# Tuning a minibinder against a DUF695 domain-containing protein

The binder covered a surface of the target, a DUF695 domain-containing protein, made of two helical stretches and nearby loops. Nonpolar side chains lay there among arginines and small polar residues.

Target sequence: MNQEKYAVDIDNTTQVYEFVSVGSKGAIQKLVQYTPLDENREFFNLGFGDKDPVSGKLNDLTVTNNGDTQKILATVADTVLHFTARYPDVWVFATGSTPARTRLYRMGITNHLNEIENKFEVLGLTNDGWQSFETGINYEAFLVKRKS

The starting design was a 93-residue minibinder that met this surface with its second and third helices.

Starting sequence: GMEEDIRKVVEKYADKIIELFEKYGDDNVDPDDVLEIMFDFVDELLEVVEKYEGSSPSMELFDDIMFEVADDPDLSLEVVLKYMKQIVDKLLQ

A model of the two together, with the target as the first chain:
């Protein structure tokens, strides 16, 4: 199933992605930002949220819901493809800003699982630690990496 | 039994949804607050089924409905209660 997505603007480092969500709350500037979690830059955090209109920085305390959840999920997934094409040897760590948003990530992964598993190793975090992603399991976080 | 416990869960979460919309009004309810309540509703329904049957359907049985909730531009009390009914109907099929 083809999923509609927003056009993104990409920074020079291929780590910051900007787009405009258009929906019930009007036009809302959004950021996806990849930042290193470790000194060796083997793990990156995927941060997603509203772009602060004054500072221009990611506001990870607030994600304005514009009623365009599936289009946003498709857009964020596209940034993962782009980021990992540029940096193919890294793990991307992702969680939603709320438990409901994390569940939406699981639902998005499930909807596209065959395509995703062809390109990525996907892990999900449970109370017992990280495991290979399985449908029907609620995870607290995700790690994704391009397959060789 | 199981039908009575399902009815109690429905009443509990219907009350939560009613309280949310009464507090903020249809135009001011945050869809994320609705989603949190609705995911908790599904979780508790599945817990009831597991209690009586030893297993439950996968939570993914309800994903299409939950995406509809997440994408609905016109959430109102009546609309959300209809989504809750769809979830119960699907569980009991």
């Amino acid at each position: 199933m083809n999923q509609e997505k927003y056009a993104v603007d990409i920074d020079n480092t291929t780590q910051v992605y900007e787009f405009v969500s258009v929906g019930s709350k009007g036009a809302i500037q959004k950021l996806v930002q990849y930042t290193p979690l470790d000194e060796n830059r083997e793990f990156f955090n995927l941060g997603f949220g509203d772009k602060d209109p004054v500072s221009g920085k990611l506001n990870d305390l607030t994600v304005t819901n514009n009623g365009d959840t599936q289009k946003i999920l498709a857009t964020v997934a596209d940034t993962v493809l782009h980021f990992t094409a540029r940096y193919p040897d890294v793990w991307v760590f992702a969680t939603g800003s709320t438990p409901a948003r994390t569940r939406l990530y699981r639902m998005g992964i499930t909807n596209h699982l065959n395509e995703i598993e062809n390109k990525f190793e996907v892990l999900g975090l449970t109370n017992d630690g990280w495991q290979s992603f399985e449908t029907g399991i609620n995870y607290e976080a995700f790690l994704v990496k391009r397959k060789s | 039994g199981m039908e009575e416990d399902i009815r109690k869960v429905v009443e509990k979460y219907a009350d939560k949804i009613i309280e949310l919309f009464e507090k903020y009004g249809d135009d001011n309810v945050d869809p994320d607050d609705v989603l949190e309540i609705m995911f908790d509703f599904v979780d508790e329904l599945l817990e009831v089924v597991e209690k009586y049957e030893g297993s439950s359907p996968s939570m993914e049985l309800f994903d299409d409905i939950m995406f509809e909730v997440a994408d609905d531009p016109d959430l109102s009390l009546e609309v959300v209660l209809k989504y809750m009914k769809q979830i119960v109907d699907k569980l009991l099929q």

Every structure and binding outcome here came from computation, and none was measured. Each step mutated the baseline, meaning the best design so far, and was compared with it.

## Step 1: M66I

What M66I did to predicted binding was weaken it greatly. In binder helix 3, M66 had rested against target M107, whereas the isoleucine variant could not be placed reliably on the target. A shorter, β-branched side chain may have fitted less well than flexible methionine. The starting design remained the baseline.

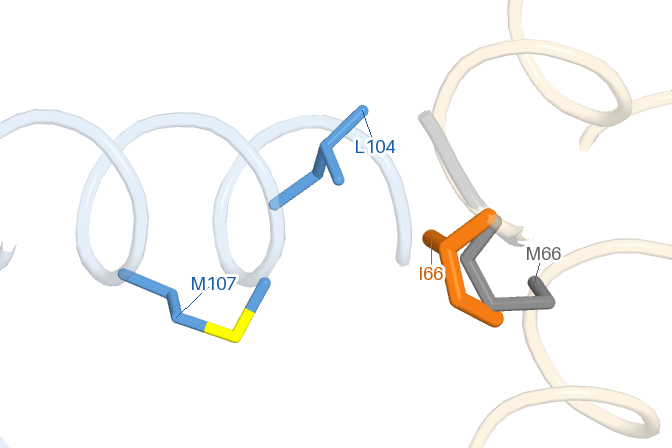
M66I beside target L104 and M107, with the old side chain in gray, the new one in orange and target residues in blue. Only one of the repeated predictions is pictured each time, with dashes for its possible hydrogen bonds; a bond that most other predictions lack is treated as absent in the text.

## Step 2: P31M+E36N

Once P31M+E36N was introduced, the binder was predicted to bind more tightly. Both positions lay in helix 2. M31 touched target N65, as proline had. N36 kept the glutamate's contact with target A100 and its hydrogen bond to that residue's backbone, but no longer reached target P99. Binder D32 also gained packing against target R101. Neither mutation could be credited alone, and both entered the baseline.

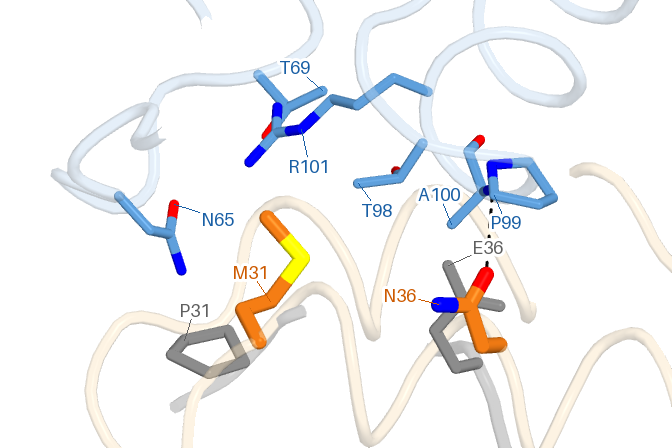
P31M+E36N with target N65, P99, A100 and R101.

## Step 3: F39R

Carrying F39R, the binder formed a modelled interaction far weaker than that of the baseline. F39, in helix 2, had nestled against target A100, R103 and M107. With arginine, no dependable complex emerged. Losing the phenyl ring probably cost nonpolar packing, and a positive charge near target R103 may have added repulsion. F39 was retained.

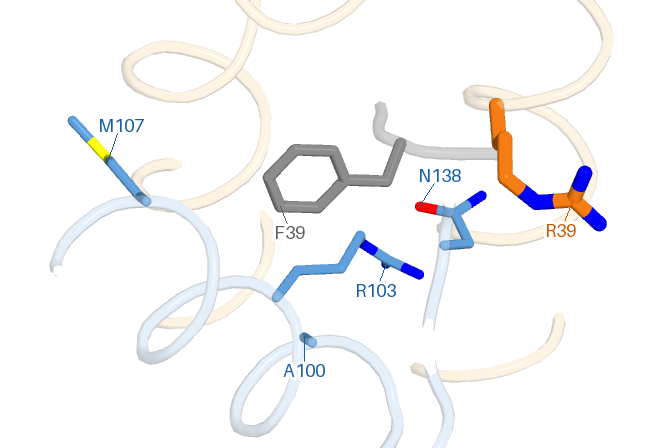
F39R with target A100, R103 and M107.

## Step 4: N36F+D43W

N36F+D43W seemed to hurt predicted binding severely. Along helix 2, N36 had hydrogen-bonded to the backbone of target A100, and D43 had formed a salt bridge with target R103. The variant's placement was too uncertain to show new contacts. Replacing polar partners with bulky rings was a plausible cause, though either mutation could have been responsible. Both were discarded.

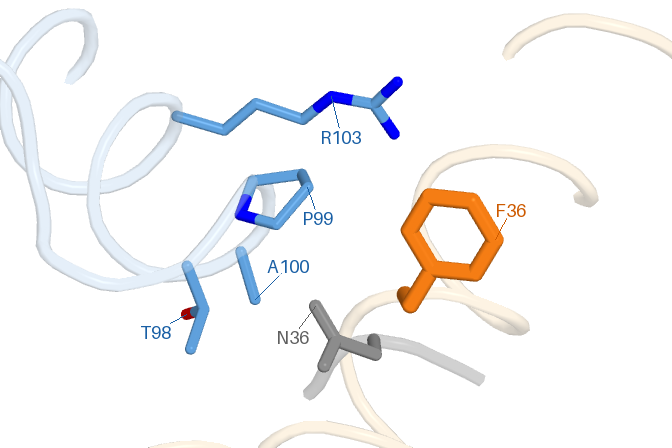
N36F with target T98, P99, A100 and R103.

## Step 5: L35E

The computed effect of L35E was to weaken binding sharply. L35, in helix 2, had only grazed target A100 and L104, yet glutamate left the binder without a convincing bound arrangement. A charge may have been costly to bury in these nonpolar surroundings. The baseline kept leucine.

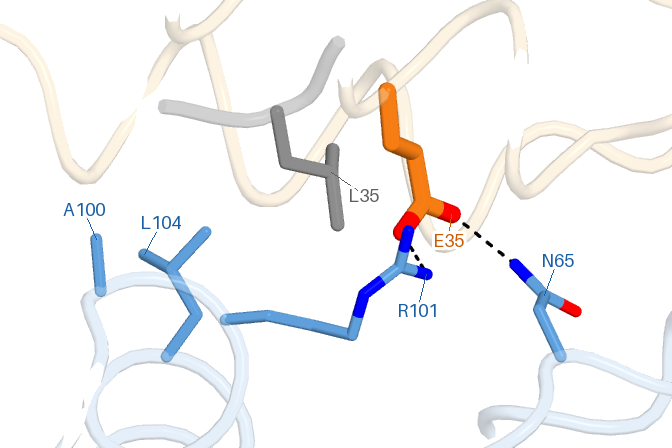
L35E with target N65, A100, R101 and L104.

## Step 6: F67L

With F67L in place, the binder was expected to hold the target more loosely. In helix 3, F67 had contacted target Q70, L73 and M107, and leucine no longer reached L73. New packing by binder L35 on target A100, and by binder E60 on target G136, apparently did not make up for the smaller side chain. The mutation was dropped.

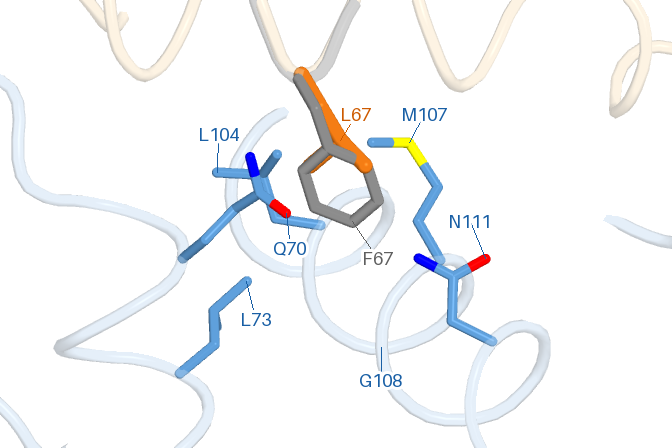
F67L with target Q70, L73 and M107.

## Step 7: F39Q+D43K

Carrying F39Q+D43K, the binder had a predicted interaction much weaker than the baseline's. The pair removed helix 2's ring against target A100, R103 and M107 and reversed the charge that had paired with R103. No trustworthy binding geometry remained. Lost packing and repulsion were both plausible, but their shares could not be separated. Neither mutation was kept.

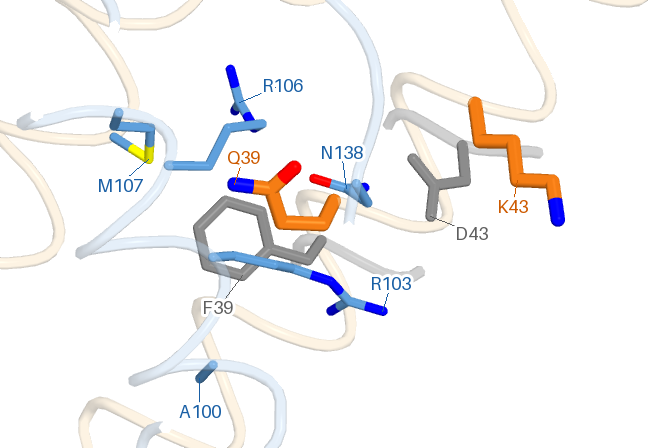
F39Q+D43K with target A100, R103, R106 and M107.

## Step 8: F39W+M59W

F39W+M59W appeared to do great harm to computed binding. In helix 2, W39 lost target A100, kept R103 and M107, and added L104 and a backbone hydrogen bond with R103. In helix 3, W59 kept target G136 and N138 but lost R106. Farther away, binder D71 lost its hydrogen bonds and packing with target Q70, suggesting that the extra bulk had shifted the binder. The baseline stood.

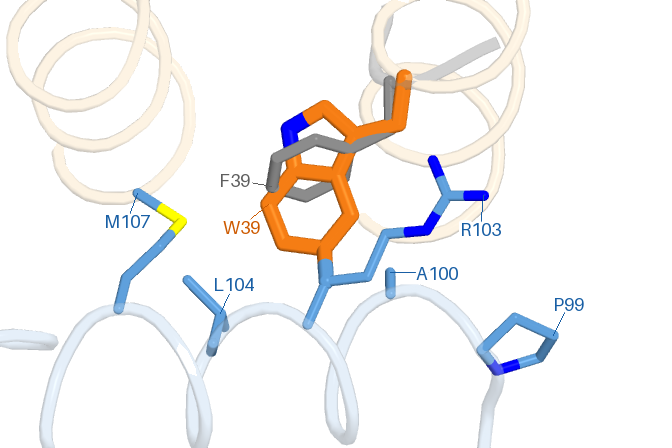
F39W with target A100, R103, L104 and M107.

## Step 9: F39W+D71Y

What F39W+D71Y did in the prediction was weaken binding drastically. At the end of helix 3, D71 had hydrogen-bonded to the backbone of target T69 and Q70 and to the Q70 side chain, a role well suited to a small carboxylate. The variant gave no reliable complex. Tyrosine may have disrupted those bonds, but tryptophan could also have disturbed the fit of binder position 39 against target A100, R103 and M107. The pair was set aside.

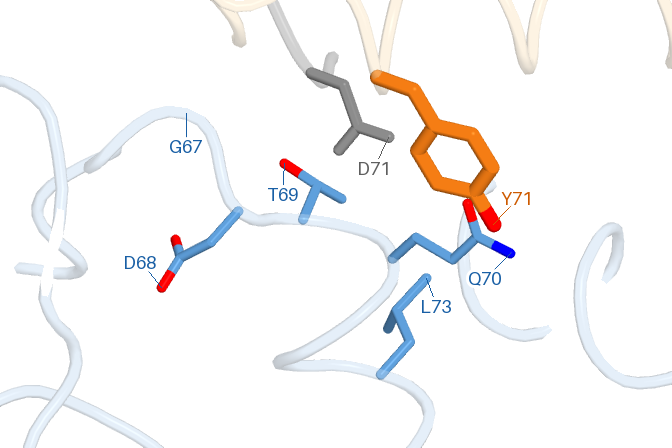
D71Y with target G67, D68, T69 and Q70.

## Step 10: F67W

Once F67W was introduced, the modelled binder gripped the target more tightly. Tryptophan preserved the contacts from helix 3 to target Q70, L73 and M107 and extended them to L104 and G108. Together with the leucine result, this suggested a hollow that a larger ring filled more completely. F67W joined the baseline.

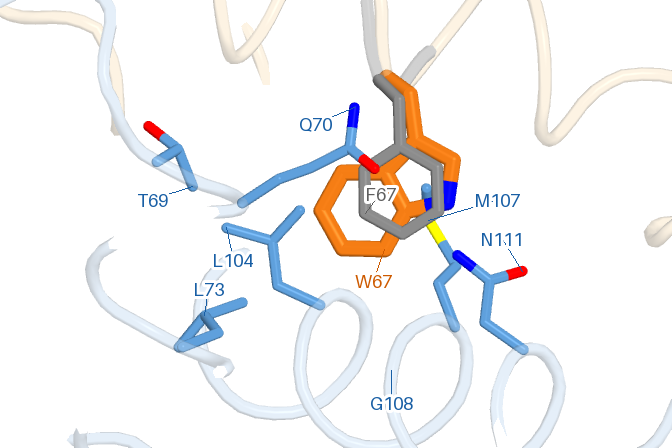
F67W with target Q70, L73, L104, M107 and G108.

## Step 11: L35F

Carrying L35F, the binder formed a weaker predicted interaction than the baseline did. Phenylalanine in helix 2 pressed against target L104, which leucine had only brushed. However, binder W67 lost that same residue, binder N36 lost packing against target A100, and binder E60 lost a hydrogen bond to target T135. The ring may have competed with its neighbors for space, and L35 stayed.

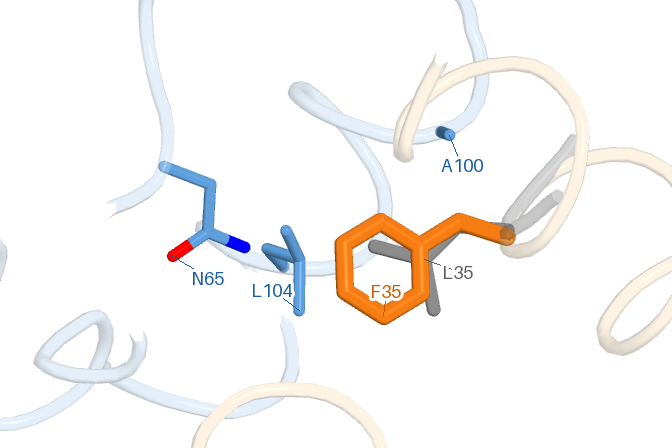
L35F with target N65, A100 and L104.

## Step 12: E60D

E60D seemed to help predicted binding. In the baseline, E60 of helix 3 had touched target T110, T135 and G136, hydrogen-bonding to T135 and the G136 backbone. Aspartate kept the backbone bond and restored a salt bridge with target R106 seen in the starting design. Binder D32 also gained a hydrogen bond to target T98. The shorter side chain probably positioned its charge better, and E60D was carried forward.

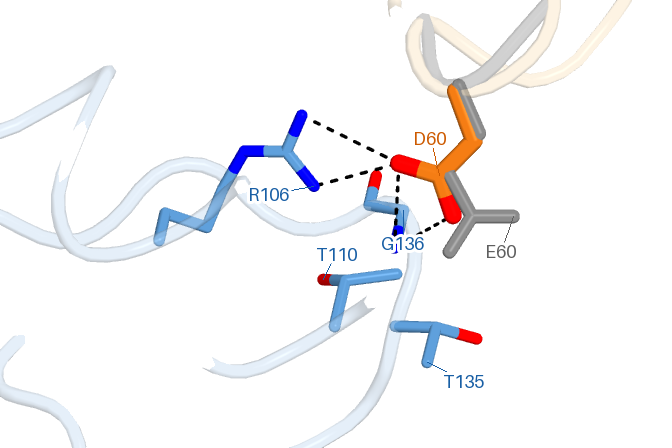
E60D with target R106, T110, T135 and G136.

## Step 13: D30Y

What D30Y did to computed binding was leave it about as it was. D30, in a binder loop, had skimmed target V63. Tyrosine leaned on target T62, and binder L35 gained packing against target L104. The added contacts brought no clear benefit, so the baseline kept D30.

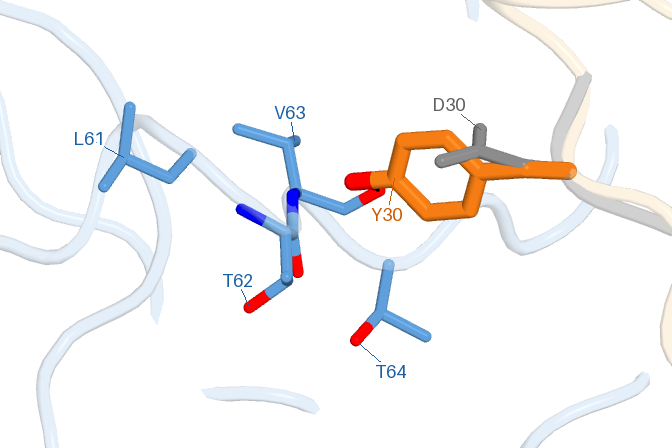
D30Y with target L61, T62, V63 and T64.

## Step 14: D63Q

With D63Q in place, the binder was predicted to bind far more loosely. D63, in helix 3, had formed a salt bridge with target R106 while touching M107. Glutamine still touched target M107 and hydrogen-bonded to N111, but the salt bridge was gone. A neutral hydrogen bond was apparently a poor substitute for the charge pair. D63 was retained.

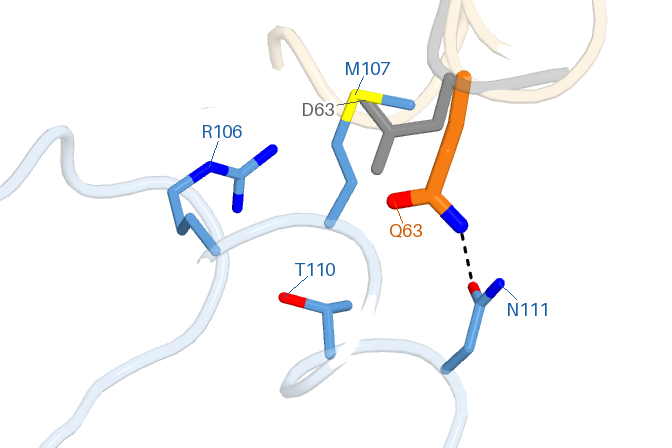
D63Q with target R106, M107 and N111.

## Step 15: V42I

Carrying V42I, the binder formed a modelled interaction that roughly matched the baseline's. Valine and isoleucine at this helix 2 position both made only glancing contact with target R103, so the extra carbon probably had little to engage. The baseline was unchanged.

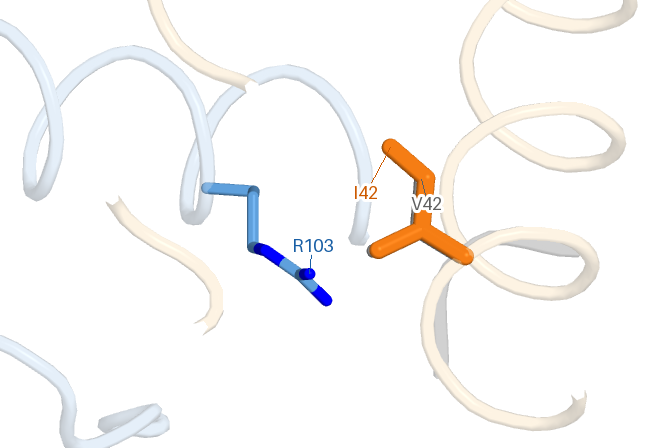
V42I with target R103.

## The final design

The best design carried P31M+E36N+E60D+F67W. It was predicted to bind far better than the start, and its interface was modelled with confidence.

Final sequence: GMEEDIRKVVEKYADKIIELFEKYGDDNVDMDDVLNIMFDFVDELLEVVEKYEGSSPSMDLFDDIMWEVADDPDLSLEVVLKYMKQIVDKLLQ

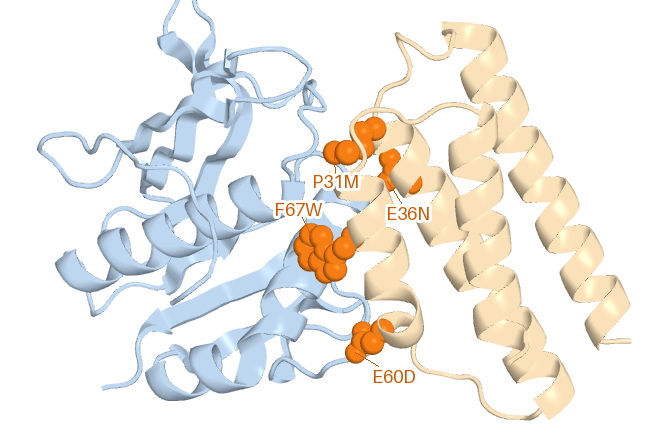
The whole final complex, with the target in pale blue, the binder in pale orange and side chains that differ from the start as orange spheres.

## What this target wanted from a binder

The predictions favored a nonpolar center around target M107, supplied by binder F39, M66 and W67. Size preferences were local: position 67 benefited from tryptophan, whereas position 35 did better with leucine than with phenylalanine or glutamate. Every variant that replaced F39 fared far worse, although only arginine was tried alone.

Around that center, the predictions favored short acidic side chains. Binder D60 and D63 paired with target R106, binder D43 with target R103, and binder D32 with target R101. Binder D71 and N36 hydrogen-bonded to the target backbone, and binder M31 lay against target N65, though M31 and N36 were supported only as a pair.

The predictions argued against neutralizing binder D63, putting isoleucine at 66, or placing a charge at 35 or 39. Replacing D43 or D71 also looked risky, on the evidence of paired mutations only. The changes tried at binder positions 30 and 42 made little difference.